Design review of a minibinder against GTP cyclohydrolase III

The target was GTP cyclohydrolase III from Thermoproteus.

Target sequence: MQLKLIGYREWTETLGFRREHIIQQTQAELHKRIWAEFTSLDALPHQMRYDYAMVYSNNVPAESLIAKVKSIQEAAPVPVDYCIGRGRTPLEAYERCGDGSTEGGPAVVGHLDIVNSTRQTEKRGSYDIYIVVGDLLNKINSICRGLGCLSFYLGGDNIMIFLPDVEAGFQIYDQVYIDVRLGIGIAERPYQAFTKATEALDSMRRDNVVGVRILR

Starting binder sequence: MSDKLKNTPIEIVIDADDDDASLTWRDIDGHEVTVYIPPRRGTARVTSTGNEYEVDSEERDGLVWATVRQIN

Modelled complex:
């Protein structure tokens, strides 16, 4: 599923020059609502550009997703539209957004962090690590364009990846230029898969290992 | 053996309550690799159409842990 805020740019322009704190507060409330509503269905949402949101929705009933849009509309400053796409990859499903169904294969989600990022933050300061994560996200996004994945920044040094399969995860791991951990989850619904990806990542932290761990 | 993934073991963990599990993927050279992990317990096995792999497995905390490594 994709959400679109209709006329969002025009709305931001009505707020005057002293607008950014209003936009940021509005987006914080919208982000809270989107995550609460869609994760309650085991869908997996993320904001994109503040005027779109993506909802990984494999095997989540379409009528349930659509019902949540009304709740999102209550928090939005403008009309919210939606579409449901299908494809062999998350990127293809995004590109083919329309009147699709949600029935399909298992969801695959990656959860990635940077090895030793807490120590690096202490040595270099949080801004330097913010730059490193920005560069990493850009590299992963470039790889994802070829593989059909979608990647999102979660905060700190954490990146979430909507994966078409585990192969795409392996190729991301192989092509990134720094030491990372990549947890991969496989489940019927996307938030279940993300939960498993997080469990895999946390177990690598506890075991002090670097690599790829898959939980299915 | 020049790429990062070939030098890093892949760890696959399956809940002991899942169905019989196999995971099939294409490796970096485009060859199919299949790992079969029996539910709840057992020895993981690996097959490949090209490269050579070994797998070690153990049961830990109700999960089957399989470590897959390319050996060529």
């Amino acid at each position: 599923m994709q959400l679109k805020l209709i006329g969002y740019r025009e709305w931001t322009e009505t707020l005057g020059f002293r607008r950014e704190h209003i936009i940021q507060q509005t987006q914080a409330e919208l982000h809270k609502r989107i995550w609460a509503e869609f994760t309650s269905l085991d869908a997996l949402p993320h904001q994109m550009r503040y005027d779109y949101a993506m909802v990984y929705s494999n095997n989540v009933p379409a009528e349930s997703l659509i019902a949540k849009v009304k709740s999102i509309q209550e928090a939005a400053p403008v009309p919210v539209d939606y579409c449901i796409g299908r494809g062999r990859t998350p990127l293809e499903a995004y590109e083919r957004c329309g009147d699709g169904s949600t029935e399909g294969g298992p969801a695959v989600v990656g959860h990635l962090d940077i090895v030793n990022s807490t120590r690096q933050t202490e040595k270099r300061g949080s801004y330097d690590i913010y730059i490193v994560v920005g560069d990493l996200l850009n590299k992963i996004n470039s790889i994802c364009r070829g593989l059909g994945c979608l990647s999102f920044y979660l905060g700190g040094d954490n990146i979430m990846i909507f994966l078409p399969d585990v192969e795409a995860g392996f190729q991301i791991y192989d092509q990134v230029y720094i030491d990372v951990r990549l947890g991969i989850g496989i489940a019927e619904r996307p938030y279940q898969a993300f939960t498993k990806a997080t469990e895999a990542l946390d177990s690598m932290r506890r075991d002090n290992v670097v690599g790829v761990r898959i939980l299915r | 053996m020049s790429d990062k993934l070939k030098n890093t073991p892949i760890e696959i963990v399956i809940d002991a309550d899942d169905d019989d599990a196999s995971l099939t993927w294409r490796d970096i050279d485009g060859h199919e690799v299949t790992v079969y992990i029996p539910p709840r317990r057992g020895t993981a096995r690996v097959t490949s159409t090209g490269n050579e792999y070994e797998v070690d497995s153990e049961e830990r905390d109700g999960l089957v842990w399989a470590t897959v490594r390319q050996i060529n």

All structures and effects on binding described here were predicted by computer, and none was measured.

The first mutant carried L5R, in the binder's first helix, where the leucine lay against target residues F170, Y173 and D174 and hydrogen-bonded to D174 through its backbone. Predicted binding was weaker, and the starting design remained the parent sequence. The mutant could not be placed reliably on the target. The aromatic rings probably suited a nonpolar neighbor better than a charged one, even with an aspartate nearby.

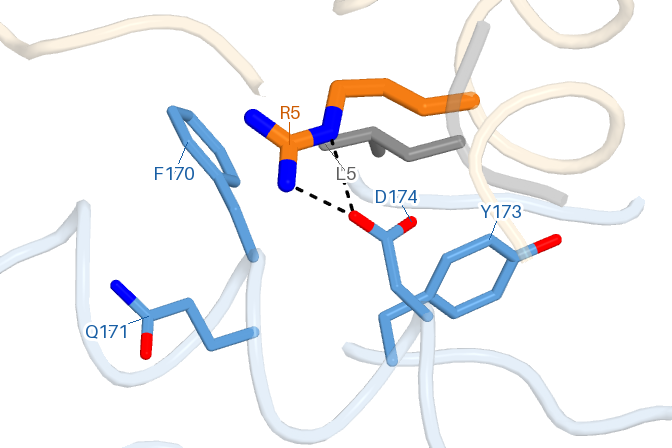
Binder replacement L5R, with the old side chain in gray, the new one in orange, and target residues F170, Q171, Y173 and D174 in blue. In every panel, a dashed line is a polar contact in that particular model; the discussion ignores those that don't recur across predictions.

L23E put a carboxylate on the binder's second strand, in place of a leucine that rested on target I214. Predicted binding became far weaker, and the replacement was dropped. No dependable model of the complex emerged, but burying a charge against a hydrocarbon side chain would probably cost hydration without offering anything in return.

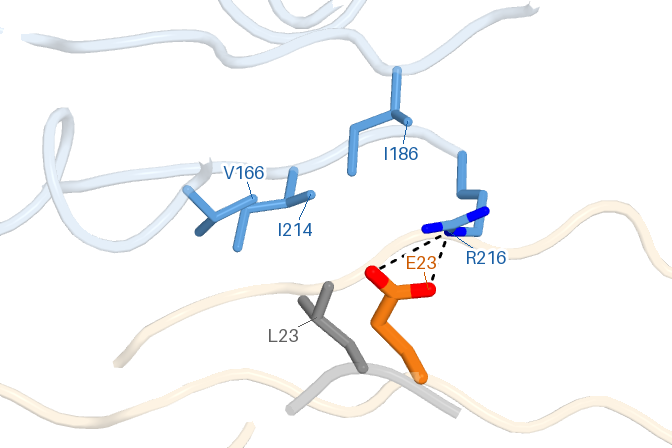
Binder replacement L23E with target residues V166, I186, I214 and R216.

Next came K4R/R26D. The binder's K4 had lain along target Y173 and D174 and hydrogen-bonded to the backbone of Y173, V176 and I178, while its R26 leaned on target E167 and gave it a backbone hydrogen bond. The pair weakened predicted binding and was not kept. R4 gained a salt bridge to target D179 but lost the bond to the Y173 backbone, and D26 gave up the earlier contacts while placing a negative charge near E167. Repulsion was a plausible cause, although either replacement could have contributed.

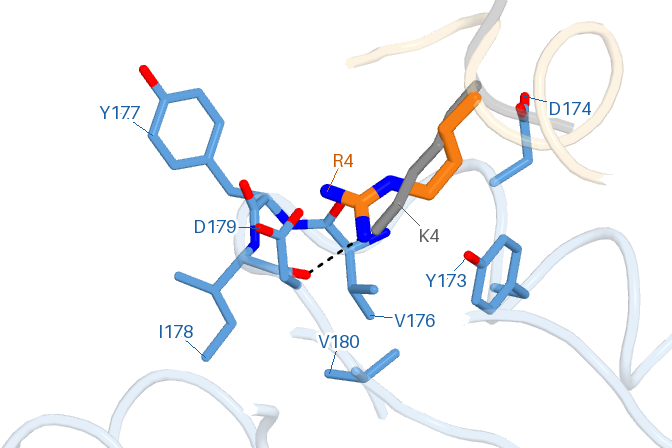
Binder replacement K4R with target residues including Y173, D174, V176, I178 and D179.

E11W/I14Q altered the binder's first strand. E11 had paired its backbone with target V212 and I214 and formed a salt bridge with R213, whereas I14 only grazed target R216. This mutant was predicted to bind far more weakly and was set aside. Its position on the target was uncertain. Losing the charge pair or adding a bulky ring may have disturbed the strand pairing, but a role for I14Q could not be excluded.

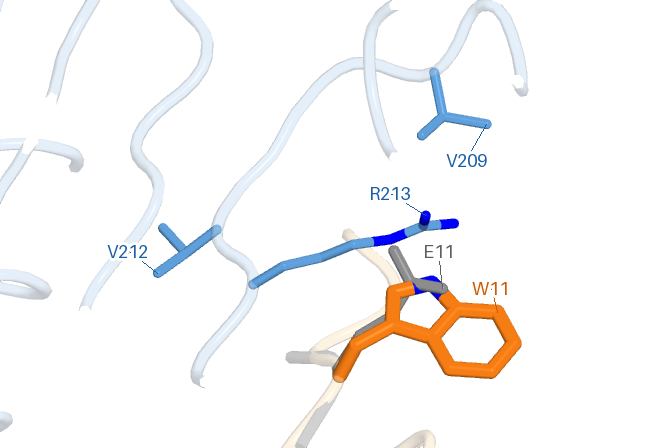
Binder replacement E11W with target residues V209, V212 and R213.

R26N/L63Y replaced the arginine lying against target E167 and a sixth-strand leucine that had no consistent contact with the target. Predicted binding was stronger, and this mutant became the parent sequence. N26 retained the packing and backbone bond to E167 and added a side-chain hydrogen bond to it. Y63 set its ring against target L215 and hydrogen-bonded to E199. Tyrosine suits such a mix of nonpolar and acidic neighbors, though the gain could have come from either site.

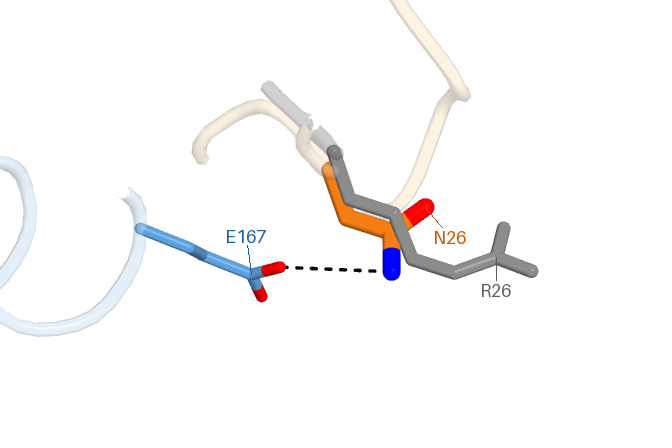
Binder replacement R26N with target residue E167.

In D3R/E11Q, the binder exchanged a helix aspartate that just brushed target D174 and the glutamate that formed a salt bridge with target R213. The result was weaker predicted binding, so neither replacement was retained. R3 remained at the fringe of the interface, and Q11 preserved the strand pairing but met R213 with a neutral hydrogen bond. This suggested that the negative charge at position 11 mattered, although it was not changed alone.

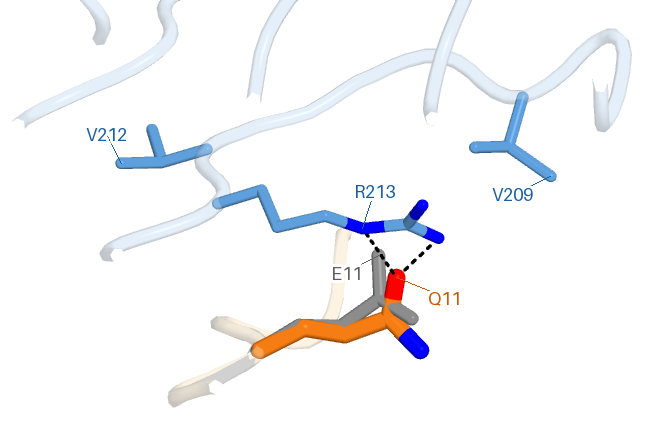
Binder replacement E11Q with target residues V209, V212 and R213.

I28L changed a binder loop residue that made only glancing contact with target Q171 and D174. It strengthened predicted binding and joined the parent sequence. The leucine settled against both of those helix residues. Since the two side chains have the same size and similar hydrophobicity, the likely benefit was shape: branching farther from the backbone may have let leucine fit the helix surface more closely.

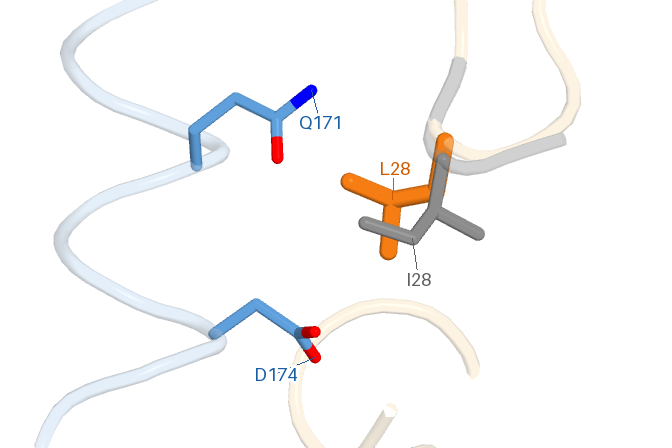
Binder replacement I28L with target residues Q171 and D174.

I14E/S22P involved two binder residues near target R216, which I14 touched lightly and S22 engaged through a backbone hydrogen bond. Predicted binding was far weaker, leaving the parent sequence unchanged. There was no trustworthy bound arrangement to inspect. Proline lacks an amide hydrogen and may have broken that bond or distorted the second strand, and any attraction between E14 and R216 did not rescue the mutant.

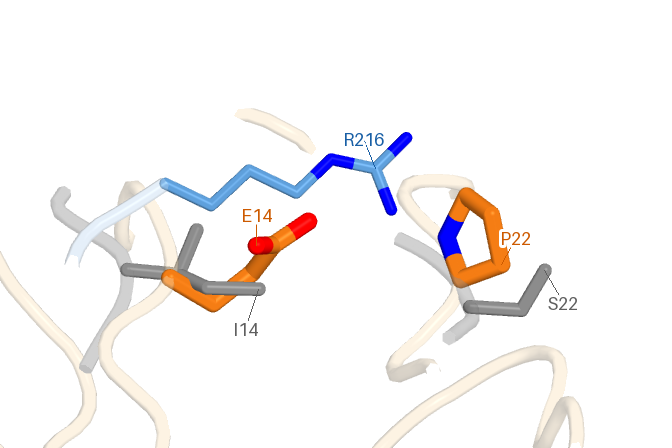
Binder replacements I14E/S22P, laid onto the parent's pose, with target residue R216.

M1Y/L23Y introduced tyrosines at the binder's N-terminus, which scarcely reached target D174, and at the strand position resting on target I214. The mutant was discarded after a prediction of much weaker binding. It too lacked a reliable placement. Crowding by the larger, more polar side chain at position 23 seemed the likelier explanation, given how little the methionine had touched.

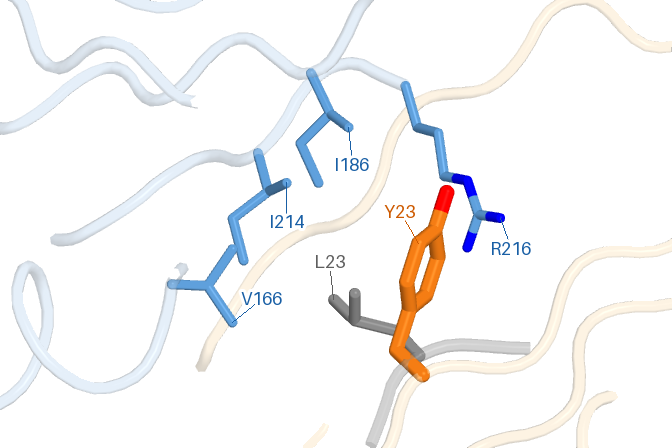
Binder replacement L23Y, laid onto the parent's pose, with target residues V166, I186, I214 and R216.

E11D/D15P shortened the binder's acidic partner for target R213 and replaced a first-strand aspartate in marginal contact with target R216. Binding was predicted to be stronger, and both replacements were carried forward. D11 kept the salt bridge and the backbone pairing with target V212 and I214, while P15 stayed peripheral. The contacts therefore did not explain the gain, though a shorter side chain or a stiffer backbone might have had less freedom to lose on binding.

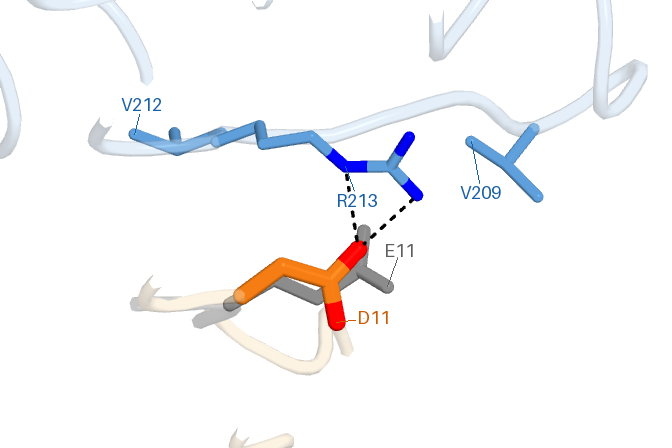
Binder replacement E11D with target residues V209, V212 and R213.

D11E/T49D returned the aspartate paired with target R213 to glutamate and added a charge at a binder loop position with no lasting target contact. Predicted binding came out far weaker, and the parent sequence stood. E11 made the same kinds of contact as D11, and D49 did not engage the target, but the salt bridge from binder R60 to target D207 disappeared. That loss may have contributed. Because earlier parents had tolerated glutamate, the large drop could not safely be assigned to D11E alone.

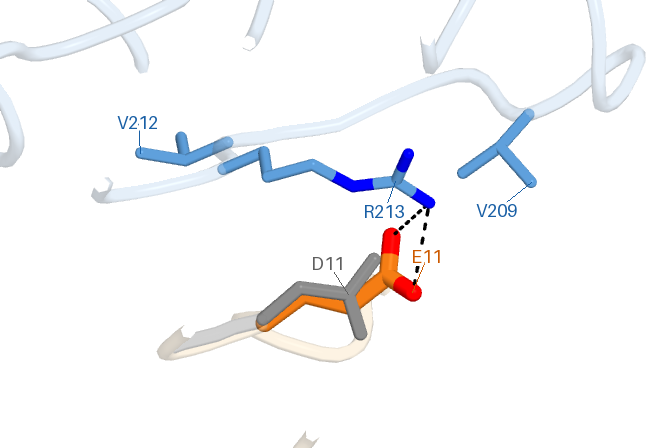
Binder replacement D11E with target residues V209, V212 and R213.

P9Y/Y63F replaced a binder loop proline that skimmed target V212 and the tyrosine that contacted target E199 and L215. Weaker predicted binding ruled this mutant out. Y9 made only faint contact with target G211 and V212, and F63 still lay on L215 but had no hydroxyl to offer E199. The missing hydrogen bond was a likely cause, though removing the proline might also have loosened the loop.

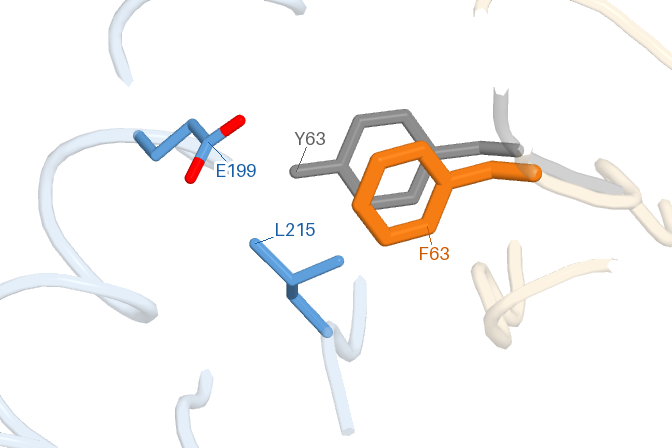
Binder replacement Y63F with target residues E199 and L215.

N26R/Y63R placed arginines at binder N26, which by then held target E167 only through its backbone, and at Y63, beside target E199 and L215. Predicted binding was essentially unchanged, and the parent sequence was retained. R26 kept the backbone bond and lay against E167 again, while R63 formed a salt bridge with E199 and lost contact with L215. A charge pair may thus have stood in for the tyrosine's contacts, unless the two replacements offset each other.

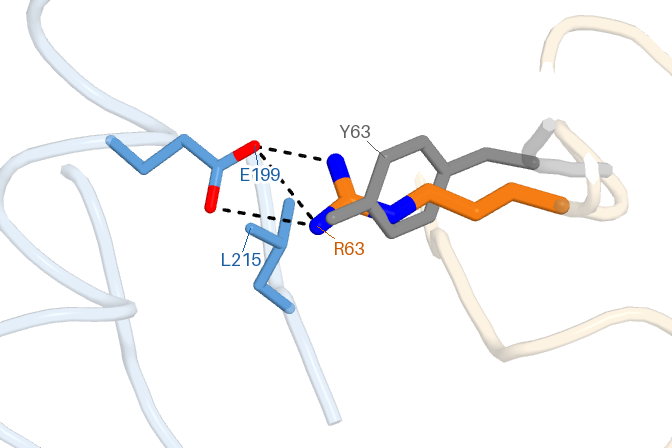
Binder replacement Y63R with target residues E199 and L215.

I12Y/R60N changed a first-strand isoleucine in slight contact with target I214 and a fifth-strand arginine that paired with target D207 while sitting near the like charge of R213. Predicted binding was much weaker, and both replacements were abandoned. The complex could not be modelled with confidence. A tyrosine may have crowded the paired strands, and asparagine could not have preserved the salt bridge, but these effects were not separated.

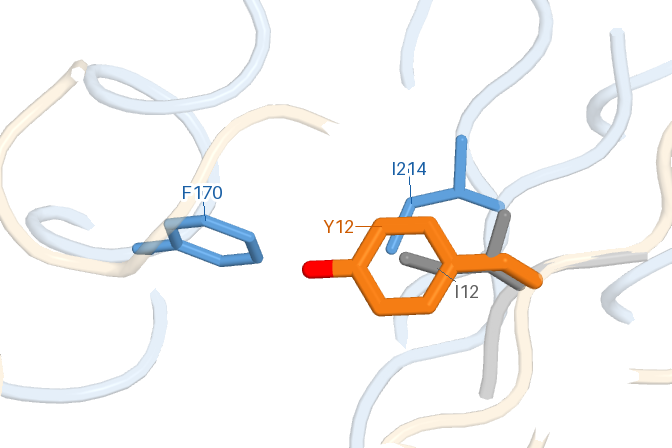
Binder replacement I12Y with target residues F170 and I214.

L5A/L23Y shrank the binder leucine lying on target F170, Y173 and D174 and enlarged the one on target I214. This combination gave far weaker predicted binding and was not adopted. A5 no longer held the target, and binder K4 lost its hydrogen bonds to D174, V176 and I178. Y23 lay against target V166 and I186 instead of I214, while binder D19 and D20 gained backbone bonds to target R216. The binder appeared to have shifted, releasing its helix for contacts that did not make up the loss.

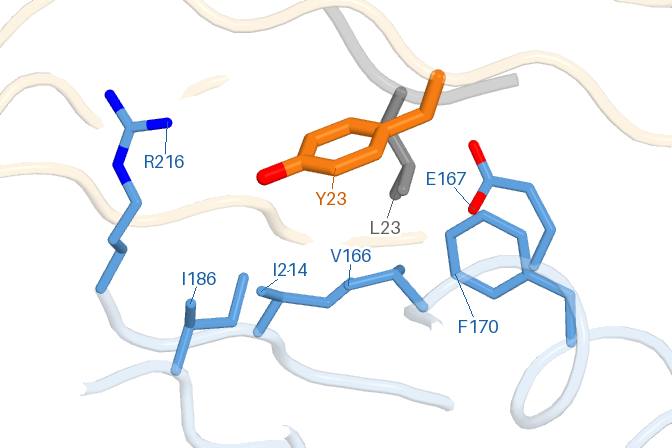
Binder replacement L23Y, with the old binder laid onto the new pose, and target residues V166, E167, F170, I186, I214 and R216.

P38F/E58R altered the binder's third and fifth strands at positions with no persistent target contact. Predicted binding grew stronger, and the mutant became the parent sequence. Neither new side chain engaged the target, so the contacts offered no explanation. An indirect effect on the binder's sheet, such as a more regular strand without proline, was possible.

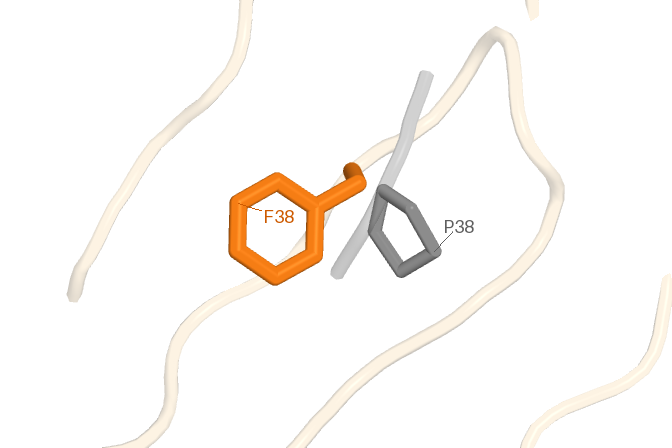
Binder replacement P38F, with no target residue close enough to be drawn.

The best design overall combined E11D/D15P/R26N/I28L/P38F/E58R/L63Y. Its predicted binding was far stronger than that of the starting design, and its interface was modelled with confidence.

Final binder sequence: MSDKLKNTPIDIVIPADDDDASLTWNDLDGHEVTVYIFPRRGTARVTSTGNEYEVDSRERDGYVWATVRQIN

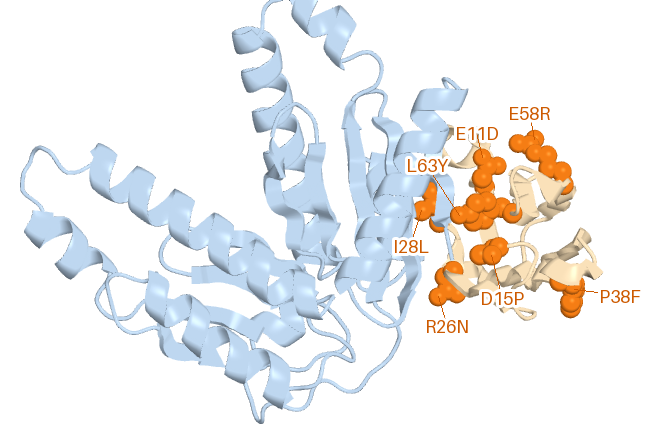
The final complex, with the target in pale blue, the binder in pale orange, and side chains that differ from the start as orange spheres.

Taken together, the predictions favored a binder that paired a strand with target residues V212 to R216, through the backbones of positions 11 and 13, and covered the neighboring nonpolar surface. Binder L5, I10 and W25 gathered on target F170, I12 and L23 rested on I214, and V13 and W65 lay against R213. Leucine was preferred at positions 5 and 23 among the residues tried, and also at position 28, beside target D174, where it gave the only gain traced to a single replacement.

Around that core, the predictions favored binder K4 bonding to the target backbone at the end of the helix, an acid at position 11 for target R213, and R60 for target D207. Position 63 did best with tyrosine or arginine reaching target E199, and position 26 accommodated asparagine or arginine. The changes to avoid, mostly inferred from paired replacements, were charge or lost bulk at position 5, charge or a large ring at 23, tyrosine at 12, proline at 22, an acid facing target E167, and removal of the salt bridges to R213 and D207.